A tyrosine on a late helix of an E2 ubiquitin-conjugating enzyme marked one end of the site addressed by an 82-residue minibinder. From there the surface ran across a proline-rich loop to a helix bearing leucine, histidine and lysine, with acidic loops along its edge. All structures and binding effects described here were predicted, and none was measured.

The target enzyme: MSTSNVENLNPNVIRLVTKELLDLQKNPPEGIRVTLNESDVTDIHAVIEGPEETPYEGGSFEVKLILNRNFPQEPPKGFFLTKIFHPNVAQNGEICVNTLKKDWQPNYGIKHILLTIKCLLIVPNPESALNEEAGKLILEQYENYCSRAKLFTEIHARPSLSK

The starting binder: EEDDDEEEREAWELYRKLMKRRGDNKEYTFEALIFFEEAMKLLKKVKRLRKRRKGPESEKFYKREAKVVLRILRKQLEKEEE

Backbone model:
């Protein structure tokens, strides 16, 4: 099995992450599902349902986490694989590193980072925008931001709408 | 002002409820604590922006978001009462 997209992680870290992923499948937080790849436990995918009362409501958003060699001292990198209009998500889907690092502690885990990402859908940080257009709209023309984010959700995050 | 303190009072009320129910289920309270901390950060931003009188749309945005987070937290605590 290839480790092509992951640095060489400490075996104890891999073991703890594996245990956490199994527990997350058994006891998922509301609106979050994780997919365990038994052939490569560092291949971490999750689906986060768009939170209620947000323009993402009704959408299903696939997220990929990447553990680097500094994990758990630094949080995972996160990418939205589902296209999304959001101030803190770059065009390539990358989630703002500074946003994920701000409240991270080494004793946290995958559950915490997924909950942080869910919270980011609820409360975008427009002052540190990777998507400047979204950041500008959310502050200056909030209803236009919501309409555009909702349109993106309807187009890209509703699997039943596309073949 | 007193209107701004209303959301803070609600946040602290929910925090006290959360800590009473924590018991042995630390993983359940973990998510709720994240939401509480986020609500408090948002309310601090509101106070800071009001004090500087800069960006009234930003103040309005952060207050709205704090209310959404508190509503989600309240729903989560009500669900556990079942």
């Amino acid at each position: 099995m290839s480790t092509s997209n992951v640095e060489n992680l400490n075996p104890n870290v891999i073991r703890l992450v594996t245990k956490e992923l199994l527990d997350l499948q058994k006891n998922p937080p509301e609106g979050i599902r994780v997919t365990l790849n038994e052939s490569d436990v560092t291949d971490i995918h999750a689906v986060i349902e768009g939170p209620e009362e947000t323009p993402y409501e009704g959408g299903s958003f696939e997220v990929k986490l990447i553990l680097n060699r500094n994990f758990p001292q630094e949080p995972p990198k996160g990418f939205f694989l589902t296209k999304i209009f959001h101030p803190n998500v770059a065009q390539n889907g990358e989630i703002c590193v500074n946003t994920l690092k701000k409240d991270w502690q080494p004793n946290y885990g995958i559950k915490h980072i997924l909950l942080t990402i869910k919270c980011l859908l609820i409360v975008p940080n427009p002052e540190s925008a990777l998507n400047e257009e979204a950041g500008k709209l959310i502050l200056e023309q909030y209803e236009n931001y919501c309409s555009r984010a909702k349109l993106f959700t309807e187009i890209h995050a509703r699997p039943s709408l596309s073949k | 002002e007193e209107d701004d303190d209303e959301e803070e009072r609600e946040a602290w009320e929910l925090y006290r409820k959360l800590m009473k129910r924590r018991g042995d289920n630390k993983e359940y309270t973990f998510e709720a604590l994240i939401f509480f901390e986020e609500a408090m950060k948002l309310l601090k931003k509101v106070k800071r922006l009001r004090k500087r009188r800069k960006g009234p749309e930003s103040e309005k945005f952060y207050k709205r978001e704090a209310k959404v987070v508190l509503r989600i937290l309240r729903k989560q605590l009500e669900k556990e009462e079942e």

Each mutant was made from the running best and compared with it. Changes always refer to the binder.

The predicted affinity was compromised by Glu31→Leu. On the binder's second helix, Glu31 had rested against target Leu115 and formed a salt bridge with target Lys118. The mutant could not be placed reliably on the target. Leucine offers nonpolar surface but no charge, so the missing ion pair was a likely cause.

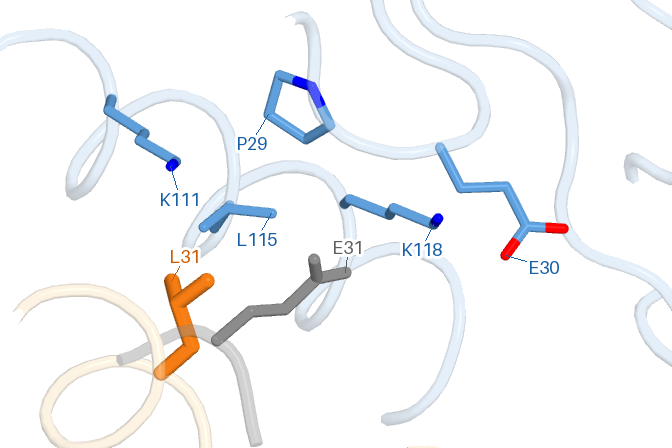
Glu31→Leu near target Lys111, Leu115 and Lys118, with the old side chain gray, the new one orange and target residues blue. Here and below, any dashes link polar atoms that lie close in one sampled model; the text goes by what most predictions agree on, which may be fewer bonds.

The Ile34→Ser mutant was predicted to engage the target less strongly than the running best did. Ile34, a turn further along, had covered target His112 and Leu115. No dependable binding arrangement emerged with serine, which was probably too small and polar to shield that patch.

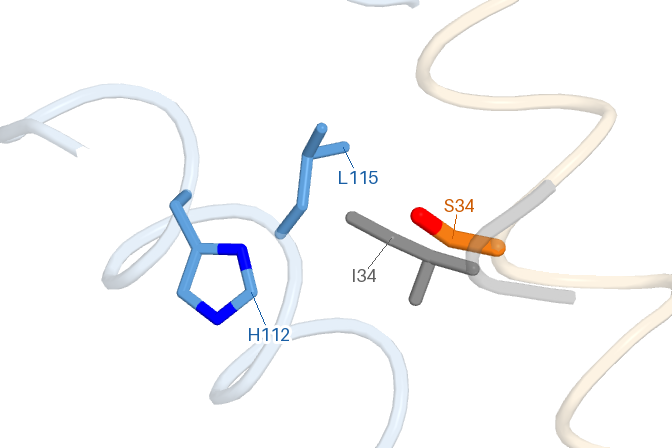
Ile34→Ser beside target His112 and Leu115.

For Val68→Trp, binding was expected to be weaker than that of the running best. Val68, on the third helix, had only grazed target Glu53 and Ile122. The mutant's position was uncertain, suggesting that this light contact did not mean there was room for an indole ring.

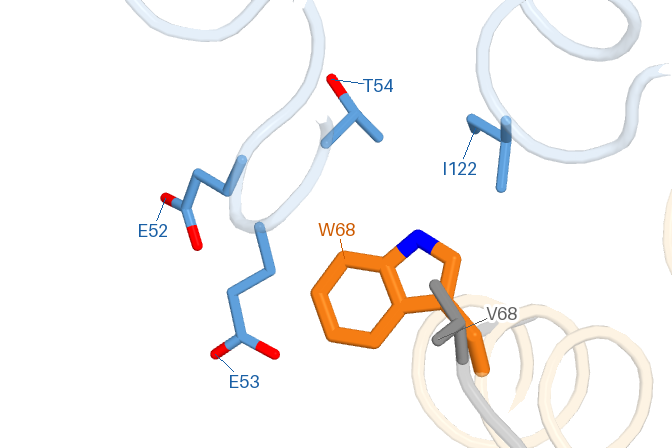
Val68→Trp near target Glu52, Glu53 and Ile122.

Compared with the running best, the binder carrying Glu65→Lys showed a predicted gain in affinity. Glu65, on the third helix, had lain against target Val123. Lysine kept that contact, added one with target Ile122 and hydrogen-bonded to its backbone. An ammonium group can donate to a backbone carbonyl, as a carboxylate cannot, which plausibly explained the gain. Binder Val68 also settled against target Glu53, although binder Glu38 lost its contact with target Cys119 and binder Tyr62 its hydrogen bond to target Glu127. Lys65 was carried forward.

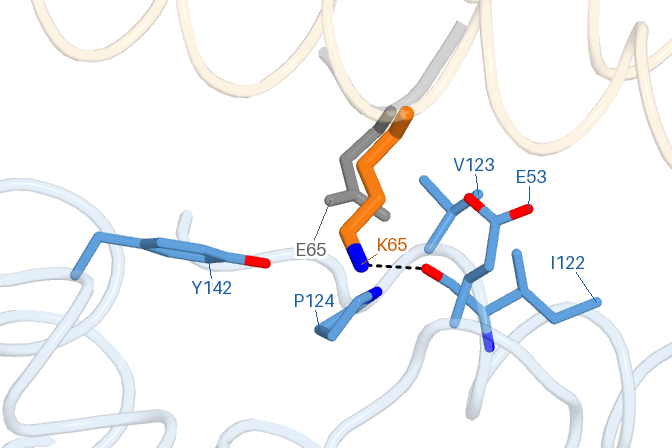
Glu65→Lys with target Ile122, Val123, Pro124 and Tyr142.

With Phe61→Tyr, the predicted affinity was greatly improved. Phe61, on the third helix, had nestled among target Pro126, Ile138 and Tyr142. Tyrosine preserved those contacts and added a hydrogen bond to the backbone of target Pro124. The hydroxyl apparently secured a ring that already fitted, and this mutant became the running best.

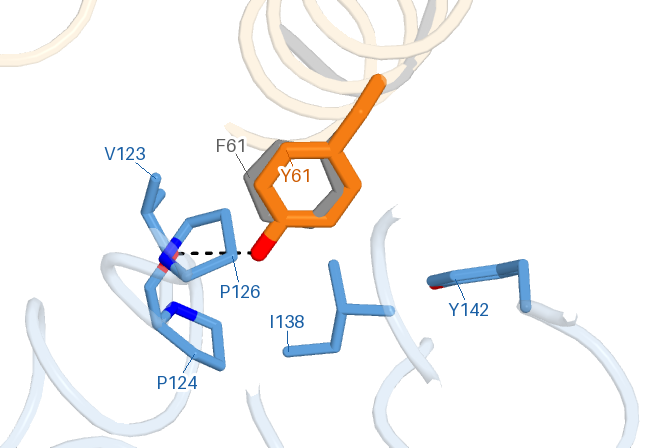
Phe61→Tyr among target Pro124, Pro126, Ile138 and Tyr142.

The mutant combining Tyr61→Phe and Arg71→Gln was predicted to engage the target far less strongly than the running best did. It lacked both the hydroxyl that bonded to target Pro124 and the third-helix charge that paired with target Glu53, and it could not be positioned with confidence. The preceding mutant had shown the hydroxyl's value, but the arginine's share remained unresolved.

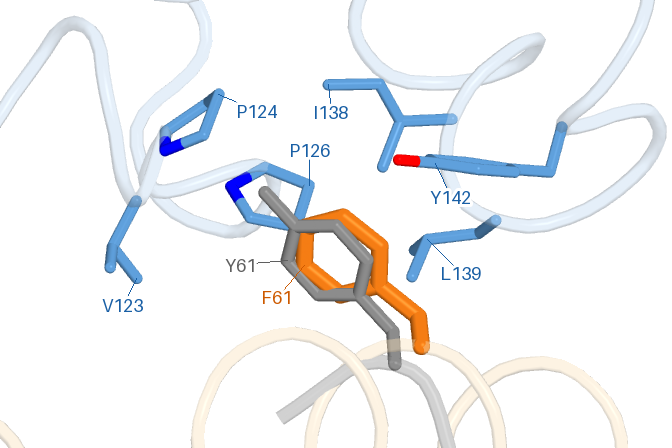
Tyr61→Phe among target Pro124, Pro126, Ile138 and Tyr142.

For Gln76→Arg, binding was expected to be on par with that of the running best. Neither side chain at this third-helix position made lasting contact with the target, so the new charge apparently had no partner. Gln76 was retained.

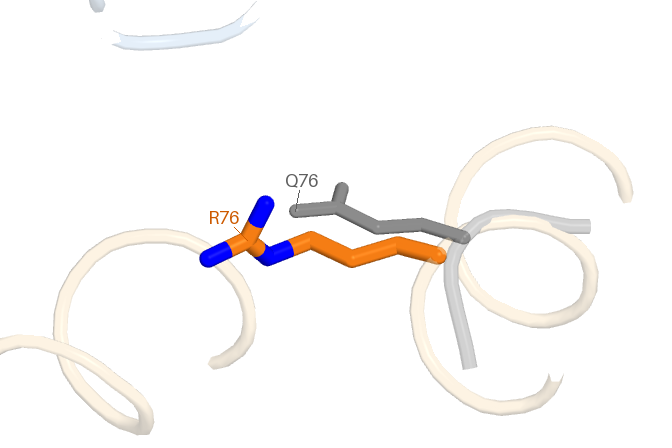
Gln76→Arg, with no target residue close enough to draw.

Relative to the running best, the binder carrying Glu31→Val, Tyr61→Gln, Val69→Ala and Arg71→His showed a large predicted loss of affinity. Gone were the tyrosine ring and the charges that had paired with target Lys118 and Glu53. Val69, on the third helix, had merely brushed target Ile122 and Val123. No reliable complex emerged, and the loss could not be assigned to one change.

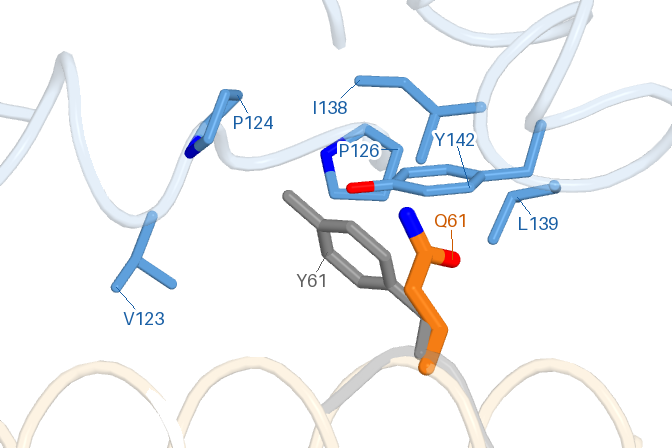
Tyr61→Gln, laid onto the earlier design's pose, near target Pro124, Pro126, Ile138 and Tyr142.

The predicted affinity of the mutant with Glu31→Arg, Tyr61→Leu, Lys75→Met and Lys79→Leu was severely compromised. Late in the third helix, Lys75 and Lys79 had formed salt bridges with target Glu52 and Glu30, respectively, which nonpolar replacements could not do. Arg31 reversed a charge that had faced target Lys118, and Leu61 offered neither ring nor hydroxyl. Any of these could have contributed, and the mutant's placement was uncertain.

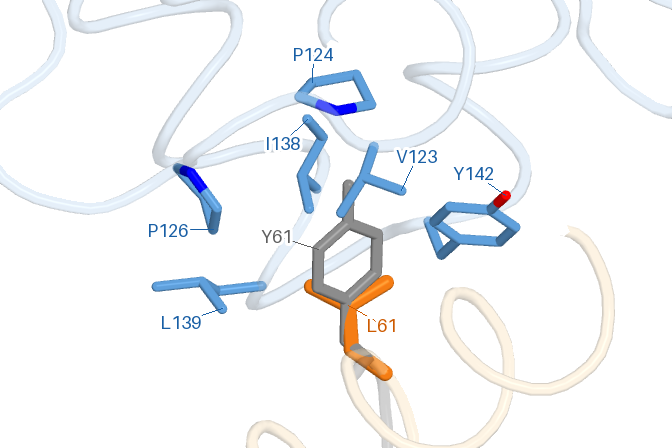
Tyr61→Leu, laid onto the earlier design's pose, near target Pro124, Pro126, Ile138 and Tyr142.

The mutant with Glu27→Ala, Glu31→Gln, Lys41→Arg and Val68→Glu was predicted to engage the target less strongly than the running best did. In the loop before the second helix, Ala27 gave up a salt bridge to target Lys111, though it also removed a charge near the similarly acidic target Asp23. Gln31 still touched target Leu115 but no longer paired with Lys118. Arg41, on the second helix, kept the bridge to target Asp103 while approaching the positive target Lys102, and Glu68 lost valine's contact with target Glu53. A poorer overall charge match was the likely explanation.

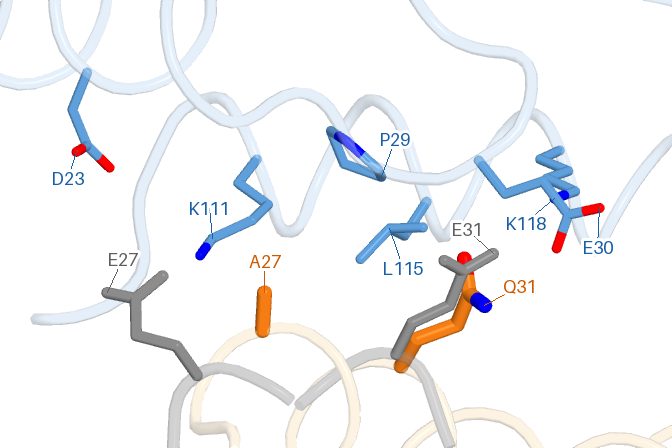
Glu31→Gln and Glu27→Ala near target Asp23, Lys111, Leu115 and Lys118.

For Lys41→Leu, Leu42→Lys, Tyr61→Arg and Val68→Ala together, binding was expected to be weaker than that of the running best. The binder adopted a different orientation, in which Leu41 met target Pro29 and Lys111 in place of the former bridge to Asp103. The other new residues made no persistent contact, whereas Leu42 had covered target Val123, Tyr61 had sat by target Pro126, and Val68 had touched target Glu53. Losing these holds together may have let the binder shift.

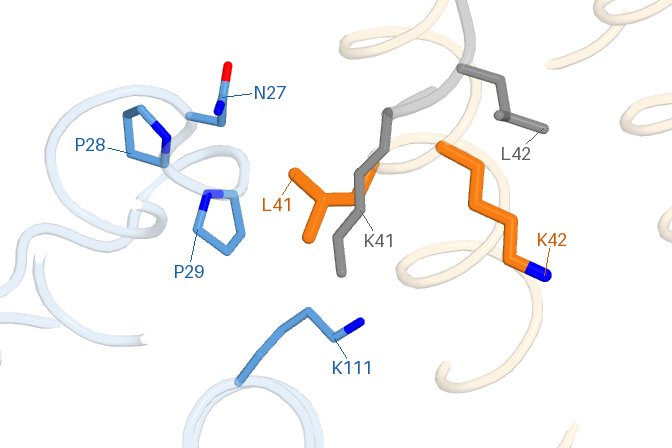
Lys41→Leu and Leu42→Lys, with the old binder laid onto the new pose, near target Pro29 and Lys111.

Against the running best, the binder carrying Phe30→Glu and Ile34→Met showed a predicted gain in affinity. On the second helix, Phe30 had spanned target Lys111, His112 and Leu115. Binder Glu30 kept the Leu115 contact, and in later models of this design also hydrogen-bonded to His112. Met34 reached both His112 and Leu115, where isoleucine had by then touched only Leu115. Elsewhere, binder Tyr62 regained its hydrogen bond to target Glu127, and binder Glu27 lost its bridge to target Lys111. Flexible methionine and an acid beside a basic patch may both have helped, but neither was tested alone. Both were carried forward.

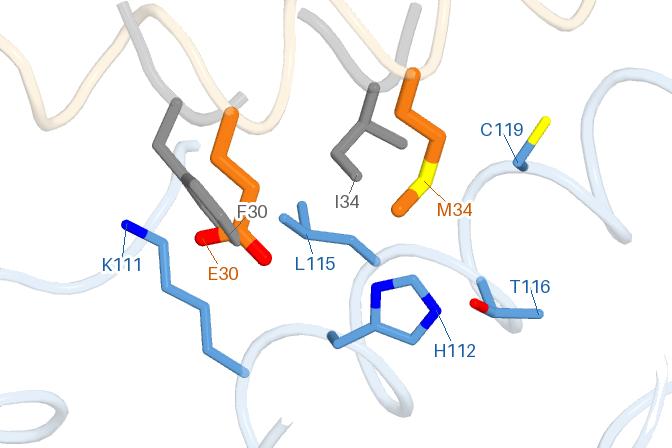
Phe30→Glu and Ile34→Met beside target Lys111, His112, Leu115 and Thr116.

With Phe35→Leu, Glu57→Arg, Ser58→Leu and Ala66→Leu, the predicted affinity was improved. Early in the third helix, Glu57 and Ser58 had only skimmed target Leu139. Arg57 and Leu58 both lay against it, and Leu58 also reached target Glu127. Leu35, on the second helix, touched target Ile122 more lightly than phenylalanine had, while position 66 stayed out of contact. Binder Glu38 moved from target Cys119 to Val123, and binder Lys45 lost a salt bridge to target Glu127. Better burial of Leu139 was a plausible, unproven source of the gain. All four changes entered the running best.

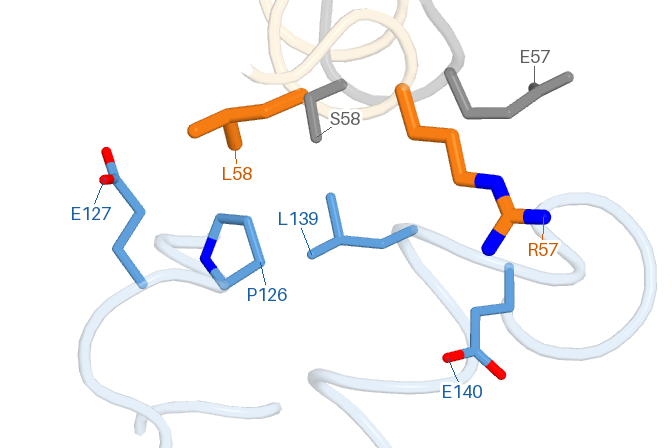
Ser58→Leu and Glu57→Arg near target Glu127, Leu139 and Glu140.

The mutant with Glu31→Asn, Leu42→Gly, Arg57→Val and Lys79→Arg was predicted to engage the target far less strongly than the running best did. Glu31 had by now been pairing with target Lys111 and resting on Pro29 and Leu115, whereas asparagine made only glancing contacts. Gly42 gave up the contact with target Val123 and may have loosened the helix. Val57 still met target Leu139, and Arg79 bridged to target Glu52 as well as Glu30, so the second-helix changes seemed the likelier causes.

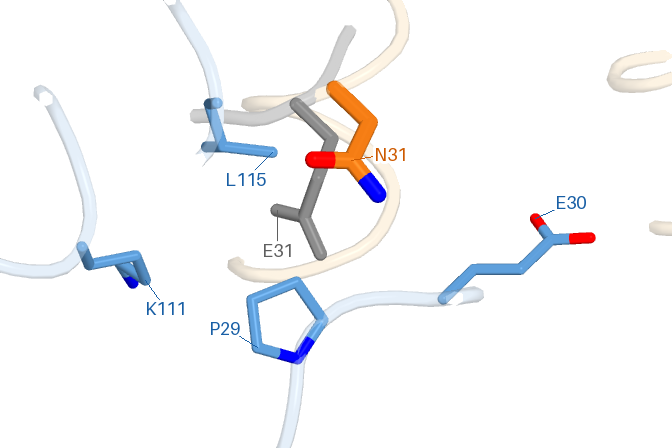
Glu31→Asn near target Pro29, Glu30, Lys111 and Leu115.

For Val46→Ala, binding was expected to match that of the running best. Neither residue at this second-helix position held a contact with the target, consistent with the lack of effect. Val46 stayed.

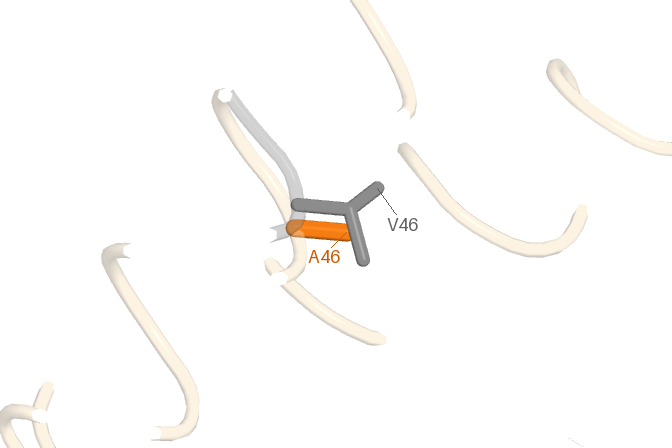
Val46→Ala, with no target residue near enough to show.

In comparison with the running best, the binder carrying Leu14→Phe and Ala32→Asn showed a predicted loss of affinity. These positions, on the first and second helices, made no sustained target contact before or after, and binder Glu31 even gained one with target Lys118. The contacts did not explain the loss, though a disturbance of the binder's own fold was possible.

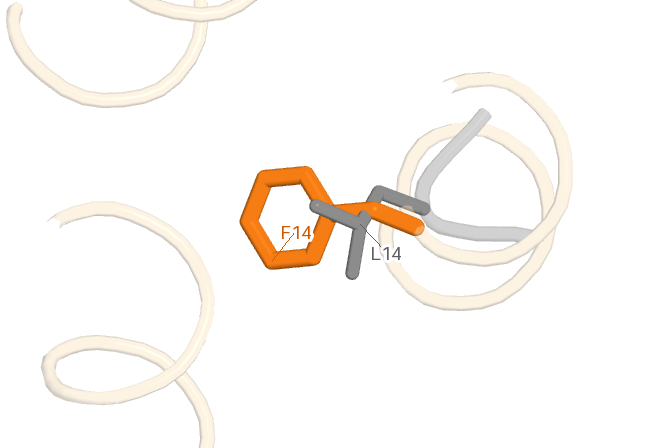
Leu14→Phe, with no target residue within drawing range.

The predicted affinity was essentially unaltered by Glu38→Leu. On the second helix, leucine kept glutamate's contact with target Val123 and added target Cys119. Binder Lys45 also paired with target Glu127, and binder Lys65 touched target Ile122. The extra contacts brought no evident benefit, and Glu38 was retained.

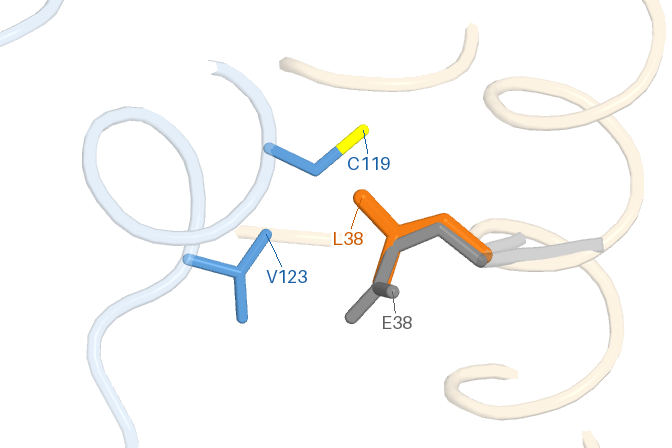
Glu38→Leu beside target Cys119 and Val123.

The mutant with Leu14→Phe, Asn25→His, Thr29→Phe and Glu30→Met was predicted to engage the target less strongly than the running best did. Position 14 and loop positions 25 and 29 remained out of contact. Met30 lay across target Lys111, His112 and Leu115 but lacked glutamate's hydrogen bond to His112. That bond may have mattered, although Leu14→Phe had also appeared in another mutant predicted to bind more weakly.

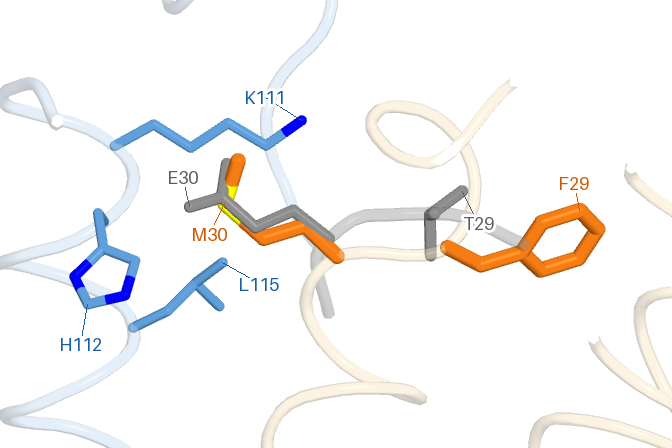
Glu30→Met and Thr29→Phe, shown with target Lys111, His112 and Leu115.

The best design overall carried Phe30→Glu, Ile34→Met, Phe35→Leu, Glu57→Arg, Ser58→Leu, Phe61→Tyr, Glu65→Lys and Ala66→Leu. It was predicted to bind far better than the starting binder, through a confidently modelled interface.

Its sequence was: EEDDDEEEREAWELYRKLMKRRGDNKEYTEEALMLFEEAMKLLKKVKRLRKRRKGPRLEKYYKRKLKVVLRILRKQLEKEEE

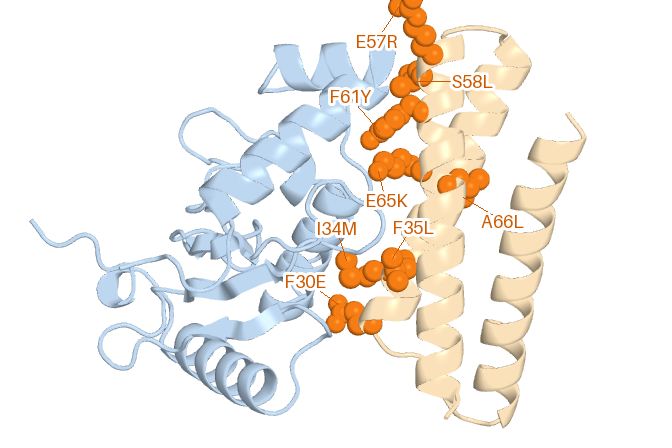
The final complex, with the target pale blue, the binder pale orange and side chains differing from the start as orange spheres.

The predictions favored a binder that covered the target's nonpolar patches while hydrogen-bonding to its exposed loop backbone. The clearest preferences were tyrosine at binder position 61, set among target Pro126, Ile138 and Tyr142 and bonded to Pro124, and lysine at 65, bonded to target Ile122. Binder position 31 favored glutamate near target Lys111 and Lys118, and 34 a sizeable hydrophobic side chain over target His112 and Leu115.

Evidence from combined changes also favored a hydrogen-bonding glutamate at binder position 30, leucine at 42 against target Val123, and longer side chains at 57 and 58 over target Leu139. It supported keeping positive charges at binder positions 41, 71, 75 and 79, opposite target Asp103, Glu53, Glu52 and Glu30, respectively. The predictions argued against removing the charge at binder position 31, placing a small polar residue at 34, replacing Tyr61 or crowding position 68, where valine sufficed.